# Fitting a minibinder to a helix-turn-helix regulator

How do you cover a patch of greasy side chains when charged ones lie all around it? That is the problem posed by this site on a bacterial helix-turn-helix transcriptional regulator. Its helices display valine, methionine, leucine and phenylalanine close to acidic residues and arginines, which need either water or a polar partner.

The target sequence is: MTGKTIYSAEYRRLVERLRARREEIGLTQTALSKDLGWPQQRLSAIEAGARRLDVMEFLHLTARLGLAPDVALRLVVAASESPGRRKKAPDPK

The starting minibinder, 89 residues long, is: SLYEEFRRALEELRELHPEKAEYIEKLGGEYREVLEWIGESVRKFVEKFRRESPENPSEEFRRDLEKAKRFVRAGVKIFKEKVEEAENQ

Predicted structure:
């Protein structure tokens, strides 16, 4: 099911990037939660990495952050990329 | 599933470029979790849609389904791009 997926380093990078985007555009957690129709605690837990996003929640959230679905997916892809992959230098150095 | 499509593309790339096999395998592992998350989440949404509104789905549900389909198609396109990046290295 998924405990690893929810709390992986990759997942935490994703939620950190989403939080950063919310702050960049000047939205509080309270305002964004109201726009989404979510209990305030849900968004707080998501941004803390304590609650898993499903894809529909992710799409609704990112739309309110001003991100089209393809742009939002690129954030997921970027969060999945480890630092080692971006260098292609698997060896010793 | 989307992960299966991605893995098949990586297998073909590995056959063409055996000298890159470790890199290609690492690429497949890095995206495994996100691809499984997308597939599971979309499957659950489609099942919910069929249970709740099998005959007359709300306009909001129809728009959400189209968003999910666009998301999956974008995912396939992006992961094909990642395979192409590995090929061009």
């Amino acid at each position: 099911m998924t405990g690893k997926t929810i709390y992986s380093a990759e997942y935490r990078r994703l939620v950190e990037r989403l939080r950063a985007r919310r702050e960049e555009i000047g939205l509080t957690q309270t305002a964004l939660s109201k726009d989404l129709g979510w209990p305030q605690q849900r968004l707080s837990a998501i941004e803390a990495g304590a609650r898993r996003l499903d894809v529909m929640e992710f799409l609704h959230l990112t739309a309110r952050l001003g991100l089209a679905p393809d742009v939002a997916l690129r954030l997921v892809v970027a969060a999945s990329e480890s630092p080692g992959r971006r260098k292609k230098a698997p060896d010793p150095k | 599933s989307l992960y299966e499509e991605f893995r098949r593309a990586l297998e073909e790339l590995r056959e063409l470029h055996p000298e890159k096999a470790e890199y290609i395998e690492k690429l497949g592992g890095e995206y495994r979790e996100v691809l499984e998350w997308i597939g599971e989440s979309v499957r659950k949404f489609v099942e919910k849609f069929r249970r709740e509104s099998p005959e007359n789905p709300s306009e909001e549900f129809r728009r959400d389904l189209e968003k999910a389909k666009r998301f999956v198609r974008a995912g396939v396109k992006i992961f094909k791009e990642k395979v192409e990046e590995a090929e061009n290295q």

All structures and outcomes here are a structural model's predictions, plausible but untested by experiment.

The binder initially meets the site with helix 2, helix 3 and the loop leading into helix 2. Each variant is made from the running best and compared with it, and its mutations carry forward only if it improves on that design.

## Helix 2 and the charged rim

What does E40→D + K82→E do, on binder helices 2 and 3? Predicted binding is weaker. E40 normally forms a salt bridge with target R52, and K82 with target E81. The variant has no reliable placement, but shortening one acid and setting another opposite a target glutamate plausibly disrupts both pairings.

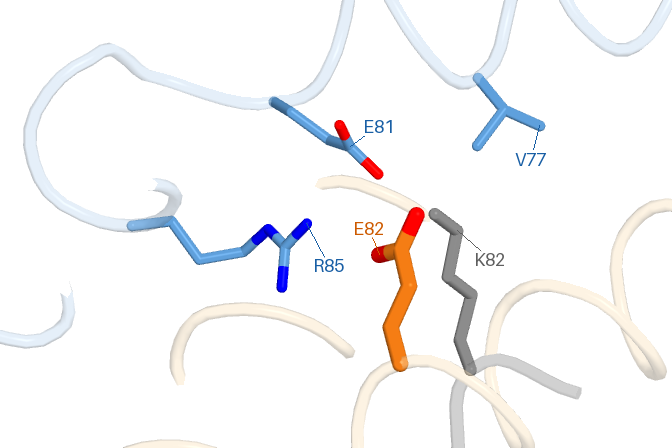
K82→E near target V77, E81 and R85, overlaid on the earlier pose, with the old side chain gray, the new one orange and target residues blue. Throughout, dashed lines are the polar contacts of just the one model drawn; some don't hold up in repeat predictions, and the text doesn't count them.

How about Y23→Q + S41→Y + K82→N, one mutation in each helix? Computed binding goes down sharply. In the running best, S41 touches target V55 and hydrogen-bonds to its backbone, K82 has its salt bridge, and Y23 only grazes target R85. A rigid tyrosine may fit poorly at 41, but the model cannot settle on a pose, and any of the mutations could contribute.

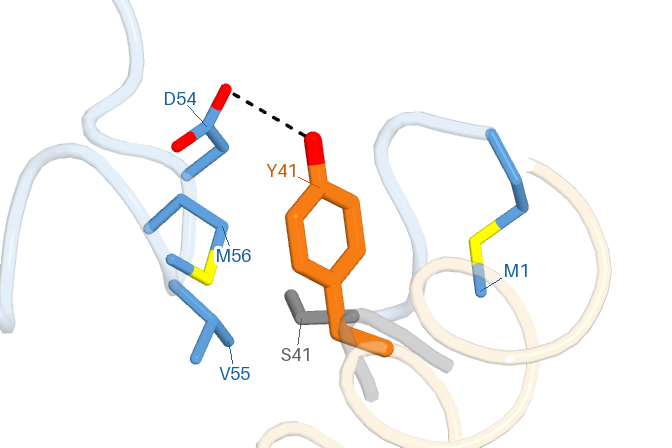
S41→Y beside target M1, D54, V55 and M56.

What happens with W37→V alone, in helix 2? The predicted effect is strongly negative. The tryptophan lies against target D54, V55, F58 and V76 and hydrogen-bonds to the backbone of target L53. The new contacts are uncertain, but valine has neither the broad ring nor its NH donor, which likely explains the loss.

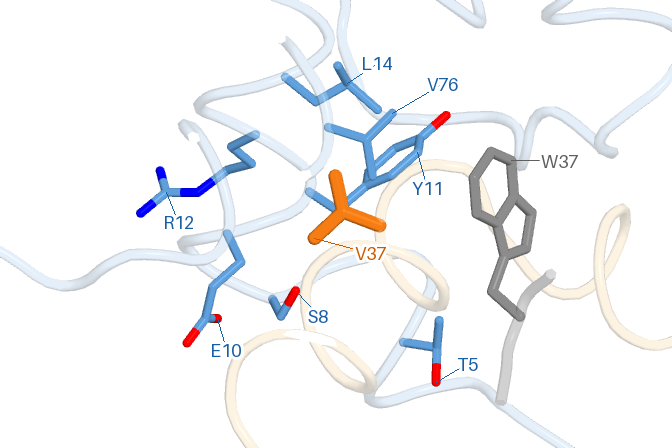
W37→V overlaid on the earlier pose, with target residues including S8, E10, Y11 and V76.

## The aromatic side chains

And F79→M, in helix 3? Computed binding goes down. F79 only brushes target V77 at this stage, and the methionine variant cannot be placed with confidence. So faint a contact does not explain the result, though the ring may also support the binder's own fold.

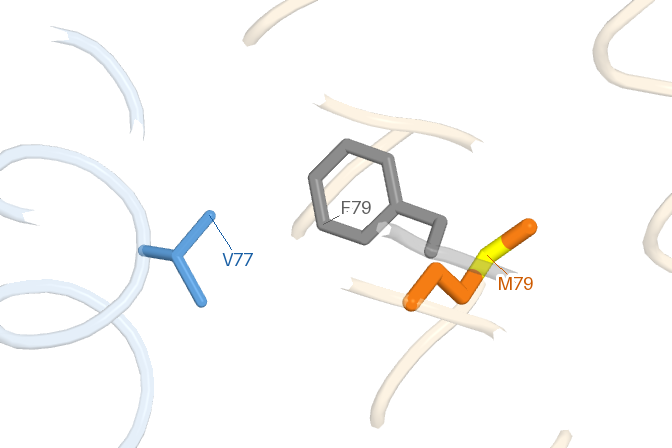
F79→M next to target V77.

Where does Y23→W + Y31→R + F71→L lead? To weaker predicted binding, with no dependable pose. Loop residue Y31 rests on target V77 and E81, hydrogen-bonding to the latter, while F71 in helix 3 covers target V55, F58, L59 and L73. Losing either ring could be costly, and an effect from the more peripheral position 23 cannot be excluded.

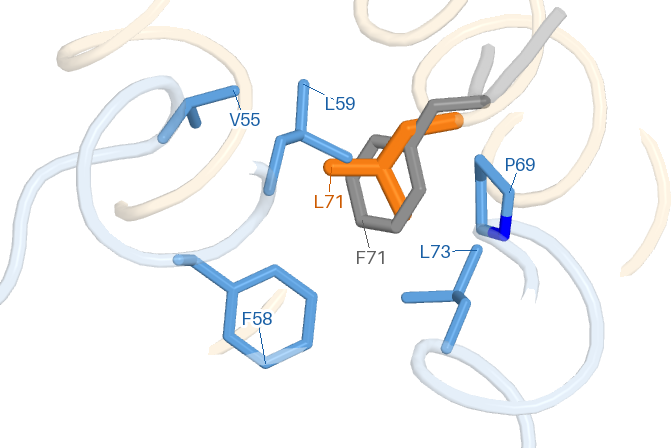
F71→L among target V55, F58, L59, P69 and L73.

What comes of E33→S + W37→E + Q89→E? Predicted binding is much weaker, and the bound arrangement is unclear. E33 in helix 2 hydrogen-bonds to target S8 but sits near the like charge of target E10, and the terminal Q89 has no lasting contact. Given the earlier valine result, losing W37 is the likeliest cause, especially with a charge now facing its nonpolar neighbours.

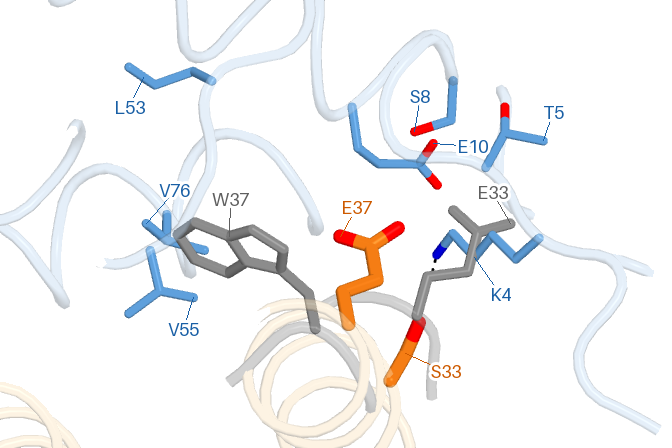
W37→E + E33→S with target residues including S8, E10, L53, V55 and V76.

## Helix 1 and the middle of helix 3

What does K20→L + A68→L do? Computed binding goes up sharply, and this variant becomes the running best. In helix 3, A68 hardly reaches target M56 and L59, whereas leucine settles against M56, a flexible, nonpolar partner. Position 20 in helix 1 makes no steady target contact either way. Elsewhere, binder K82 is no longer close to the like charge of target R85. The added packing is an attractive explanation, although this variant does not isolate it.

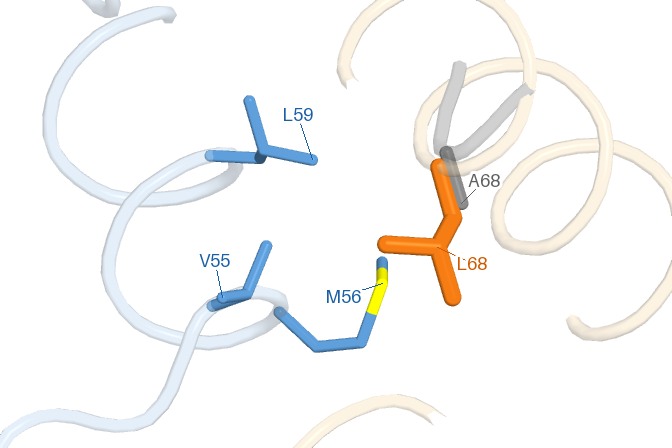
A68→L beside target V55, M56 and L59.

How does E40→S + F71→D + F79→A fare? The predicted effect is strongly negative. In the running best, F71 now also reaches target P69, F79 rests on target V77, and E40 still pairs with target R52. No trustworthy pose emerges for the variant. Removing both rings and the salt bridge, while aiming an aspartate at a greasy surface, offers several possible causes.

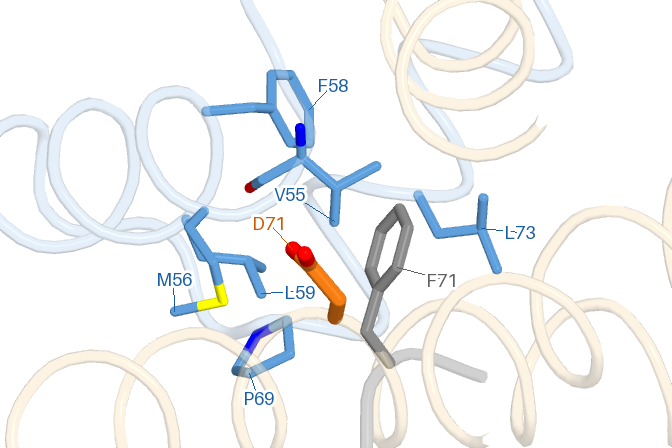
F71→D overlaid on the earlier pose, with target V55, M56, F58, L59, P69 and L73.

What about R14→V, in helix 1? Predicted binding is stronger, so V14 joins the running best. Neither arginine nor valine holds a contact with the target, leaving the gain unexplained by the interface. An effect on the binder's own structure is one possibility.

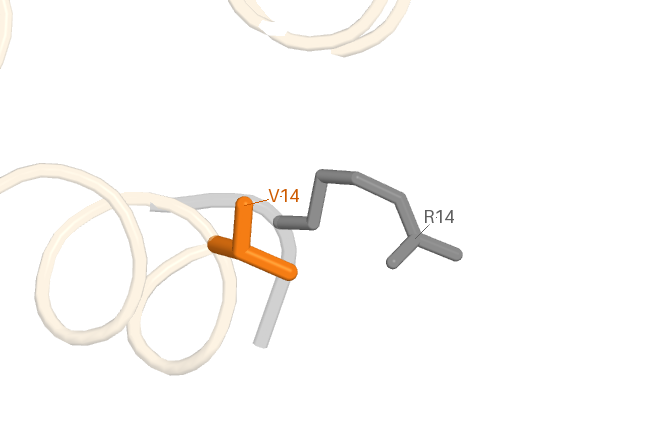
R14→V, with no target residue close enough to be drawn.

## Along the face of helix 3

What follows from F71→L + G75→Y, a helical turn apart? Computed binding falls steeply. Leucine keeps target L59 and L73 but gives up target V55, F58 and P69. Tyrosine leans on target L73, which glycine only skimmed, while binder Y31 loses target S80 and binder F79 loses target V77. Bulk at 75 apparently cannot replace the ring at 71, and may itself displace nearby contacts.

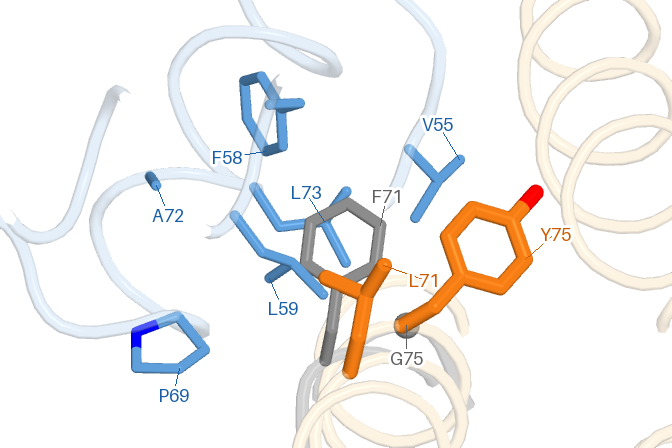
F71→L + G75→Y with target V55, F58, L59, P69, A72 and L73.

And R70→E + A74→K + K82→T, all in helix 3? Predicted binding is far weaker. Position 70 lets go of target P69, position 74 trades packing on target D70 for a glancing touch of target L73, and position 82 loses its salt bridge. Binder F71 and I78 also slip off target P69 and R74 respectively, suggesting that this whole stretch sits less snugly.

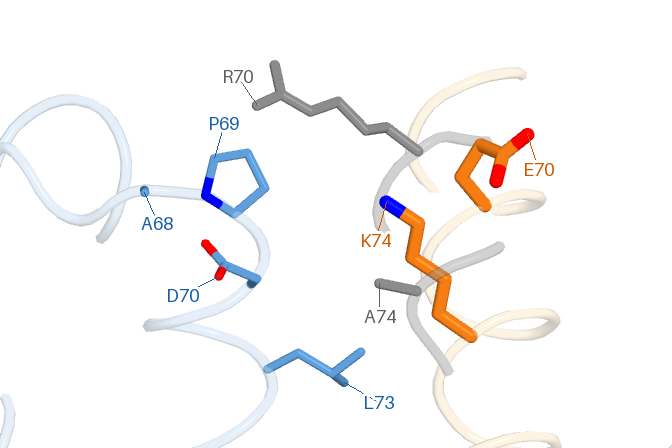
A74→K + R70→E near target A68, P69, D70 and L73.

What does D64→Y do, earlier in the same helix? The predicted effect is large and negative. Aspartate touches target M56 and hydrogen-bonds to target H60, whereas tyrosine keeps only M56. Binder L68 also loses M56, and a hydrogen bond gained between binder E33 and target S8 does not compensate. A short polar group seems to suit this spot by engaging the histidine while leaving room for L68.

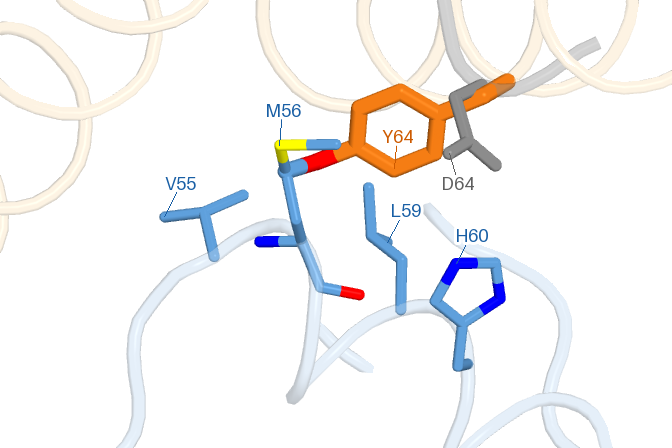
D64→Y beside target V55, M56, L59 and H60.

## The methionine patch and the loop

How does H17→F + S41→M + K67→L turn out? Computed binding goes up, and all three mutations enter the running best. In helix 2, S41 by now only rests against target V55, while methionine spans target D54, V55 and M56. In helix 3, K67 grazes target L59, H60 and A63, while leucine nestles against target M56 and L59. Position 17 in helix 1 has no steady contact before or after. Broader nonpolar coverage probably helps, and methionine may bend to fit where the earlier tyrosine could not.

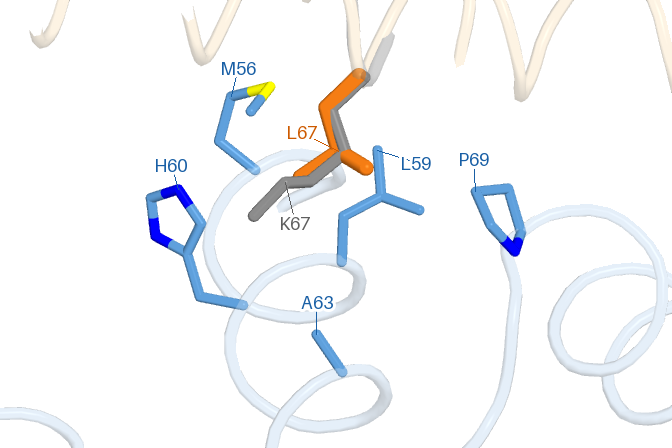
K67→L with target M56, L59, H60, A63 and P69.

What about E30→K + K82→L, in the loop and helix 3? Predicted binding is about the same, so the running best stays. E30's salt bridge with target R85 gives way to lysine lying against target E81. K82's bridge with target E81 becomes a faint leucine contact with target V77 and E81. These bridges may be worth little, or the two mutations may offset each other.

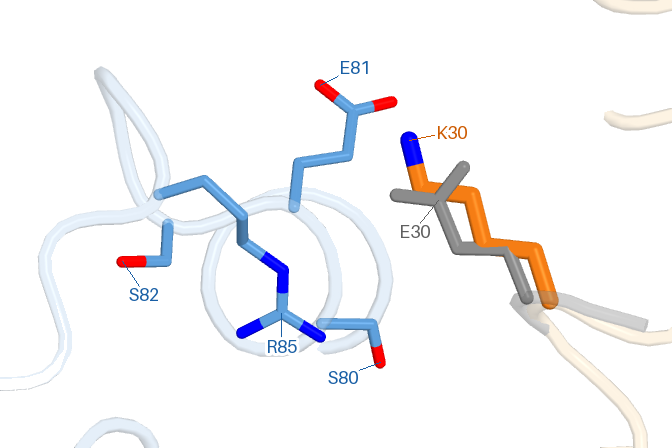
E30→K near target S80, E81, S82 and R85.

## Across the nonpolar surface

What is the effect of L67→E + F71→M + F79→L? Computed binding drops a long way, and the model finds no convincing placement. These helix 3 residues normally cover a strip from target M56 and L59, through F58 and L73, to V77. A charge at 67 probably suits that strip poorly, and the other replacements, though greasy, lack phenylalanine's flat face.

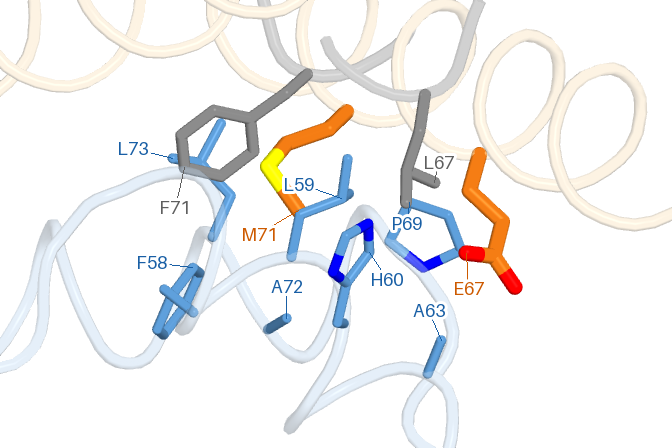
F71→M + L67→E with target residues including F58, L59, H60, P69 and L73.

Where does M41→S + F45→Y + L68→A take the design? Predicted binding is weaker. Serine hydrogen-bonds to the backbone of target V55 and still touches that residue, but lacks methionine's reach to target D54 and M56. Y45 in helix 2 and A68 only skim M56, where their predecessors sat firmly, and binder L67 loses it too. Uncovering the target methionine seems to cost more than the hydrogen bond returns.

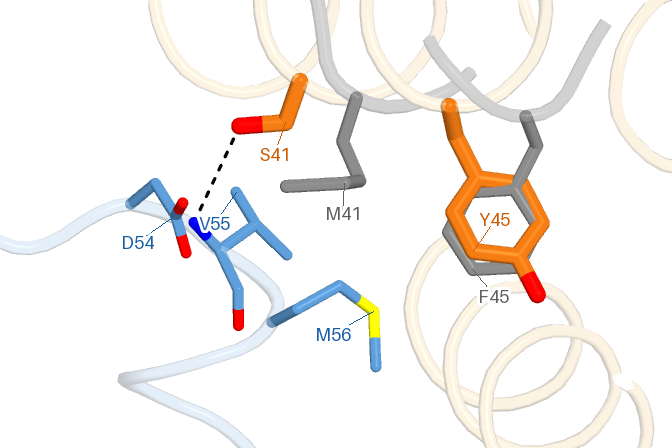
M41→S + F45→Y beside target D54, V55 and M56.

How does F79→V fare on its own? The predicted effect is strongly negative. Valine fails to reach target V77, and farther along the interface, binder M41 and L67 both lose target M56. Together with the earlier methionine result at 79, this suggests that the ring helps seat the binder as a whole.

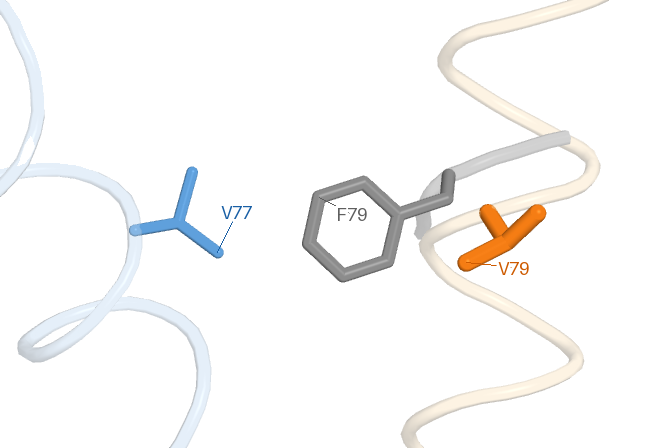
F79→V with target V77.

And E36→K + F71→H, in helices 2 and 3? Computed binding goes down sharply. Position 36 has no steady target contact in either form. Histidine retains target L59, P69 and L73 but misses target V55 and F58. Binder L68 gains target L59 and binder A74 gains target P69, yet binder Y31 loses target S80, and binder M41 and F45 lose target M56. A smaller, more polar ring is probably a poor match for this surface.

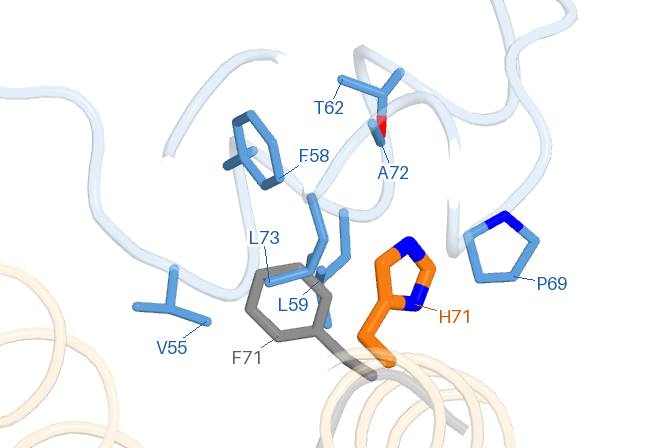
F71→H among target residues including V55, F58, L59, P69 and L73.

## The whole interface

The overall best design carries R14→V + H17→F + K20→L + S41→M + K67→L + A68→L. Its predicted binding is much stronger than that of the starting design, and its interface is modelled with confidence.

Its sequence is: SLYEEFRRALEELVELFPELAEYIEKLGGEYREVLEWIGEMVRKFVEKFRRESPENPSEEFRRDLELLKRFVRAGVKIFKEKVEEAENQ

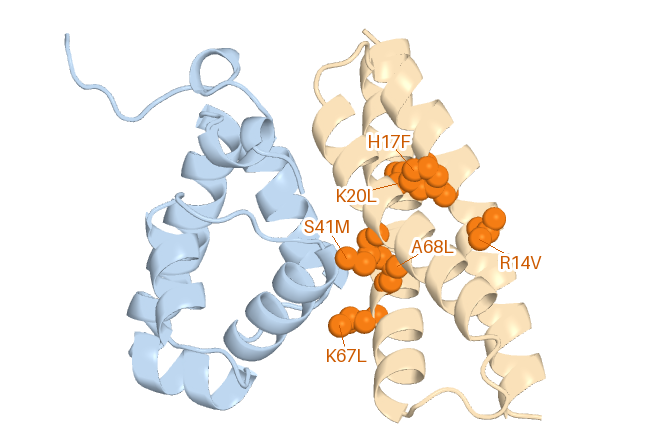
The final complex, with the target pale blue, the binder pale orange and side chains that differ from the start shown as orange spheres.

The predictions favor a binder that lays large aromatic side chains along the target's nonpolar surface: tryptophan at 37 and phenylalanine at 71 and 79. Single mutations support W37 and F79. F71 is only ever changed alongside other residues, but every such variant has weaker predicted binding.

Around target M56, they favor a nonpolar collar of binder M41, F45, L67 and L68, with the short D64 hydrogen-bonding to target H60. Nonpolar residues at binder positions 14, 17 and 20 accompany the gains without steady target contacts, and only V14 is tested alone. At the rim, the best design keeps binder Y31 against target V77 and E81, and binder R70, A74 and I78 along target P69 to R74. The salt bridges from binder positions 30 and 82 appear more negotiable.

The changes to avoid, by these predictions, are shrinking the aromatic anchors, putting charged or polar groups against the greasy strip, swapping D64 for a bulky ring, and leaving target M56 uncovered.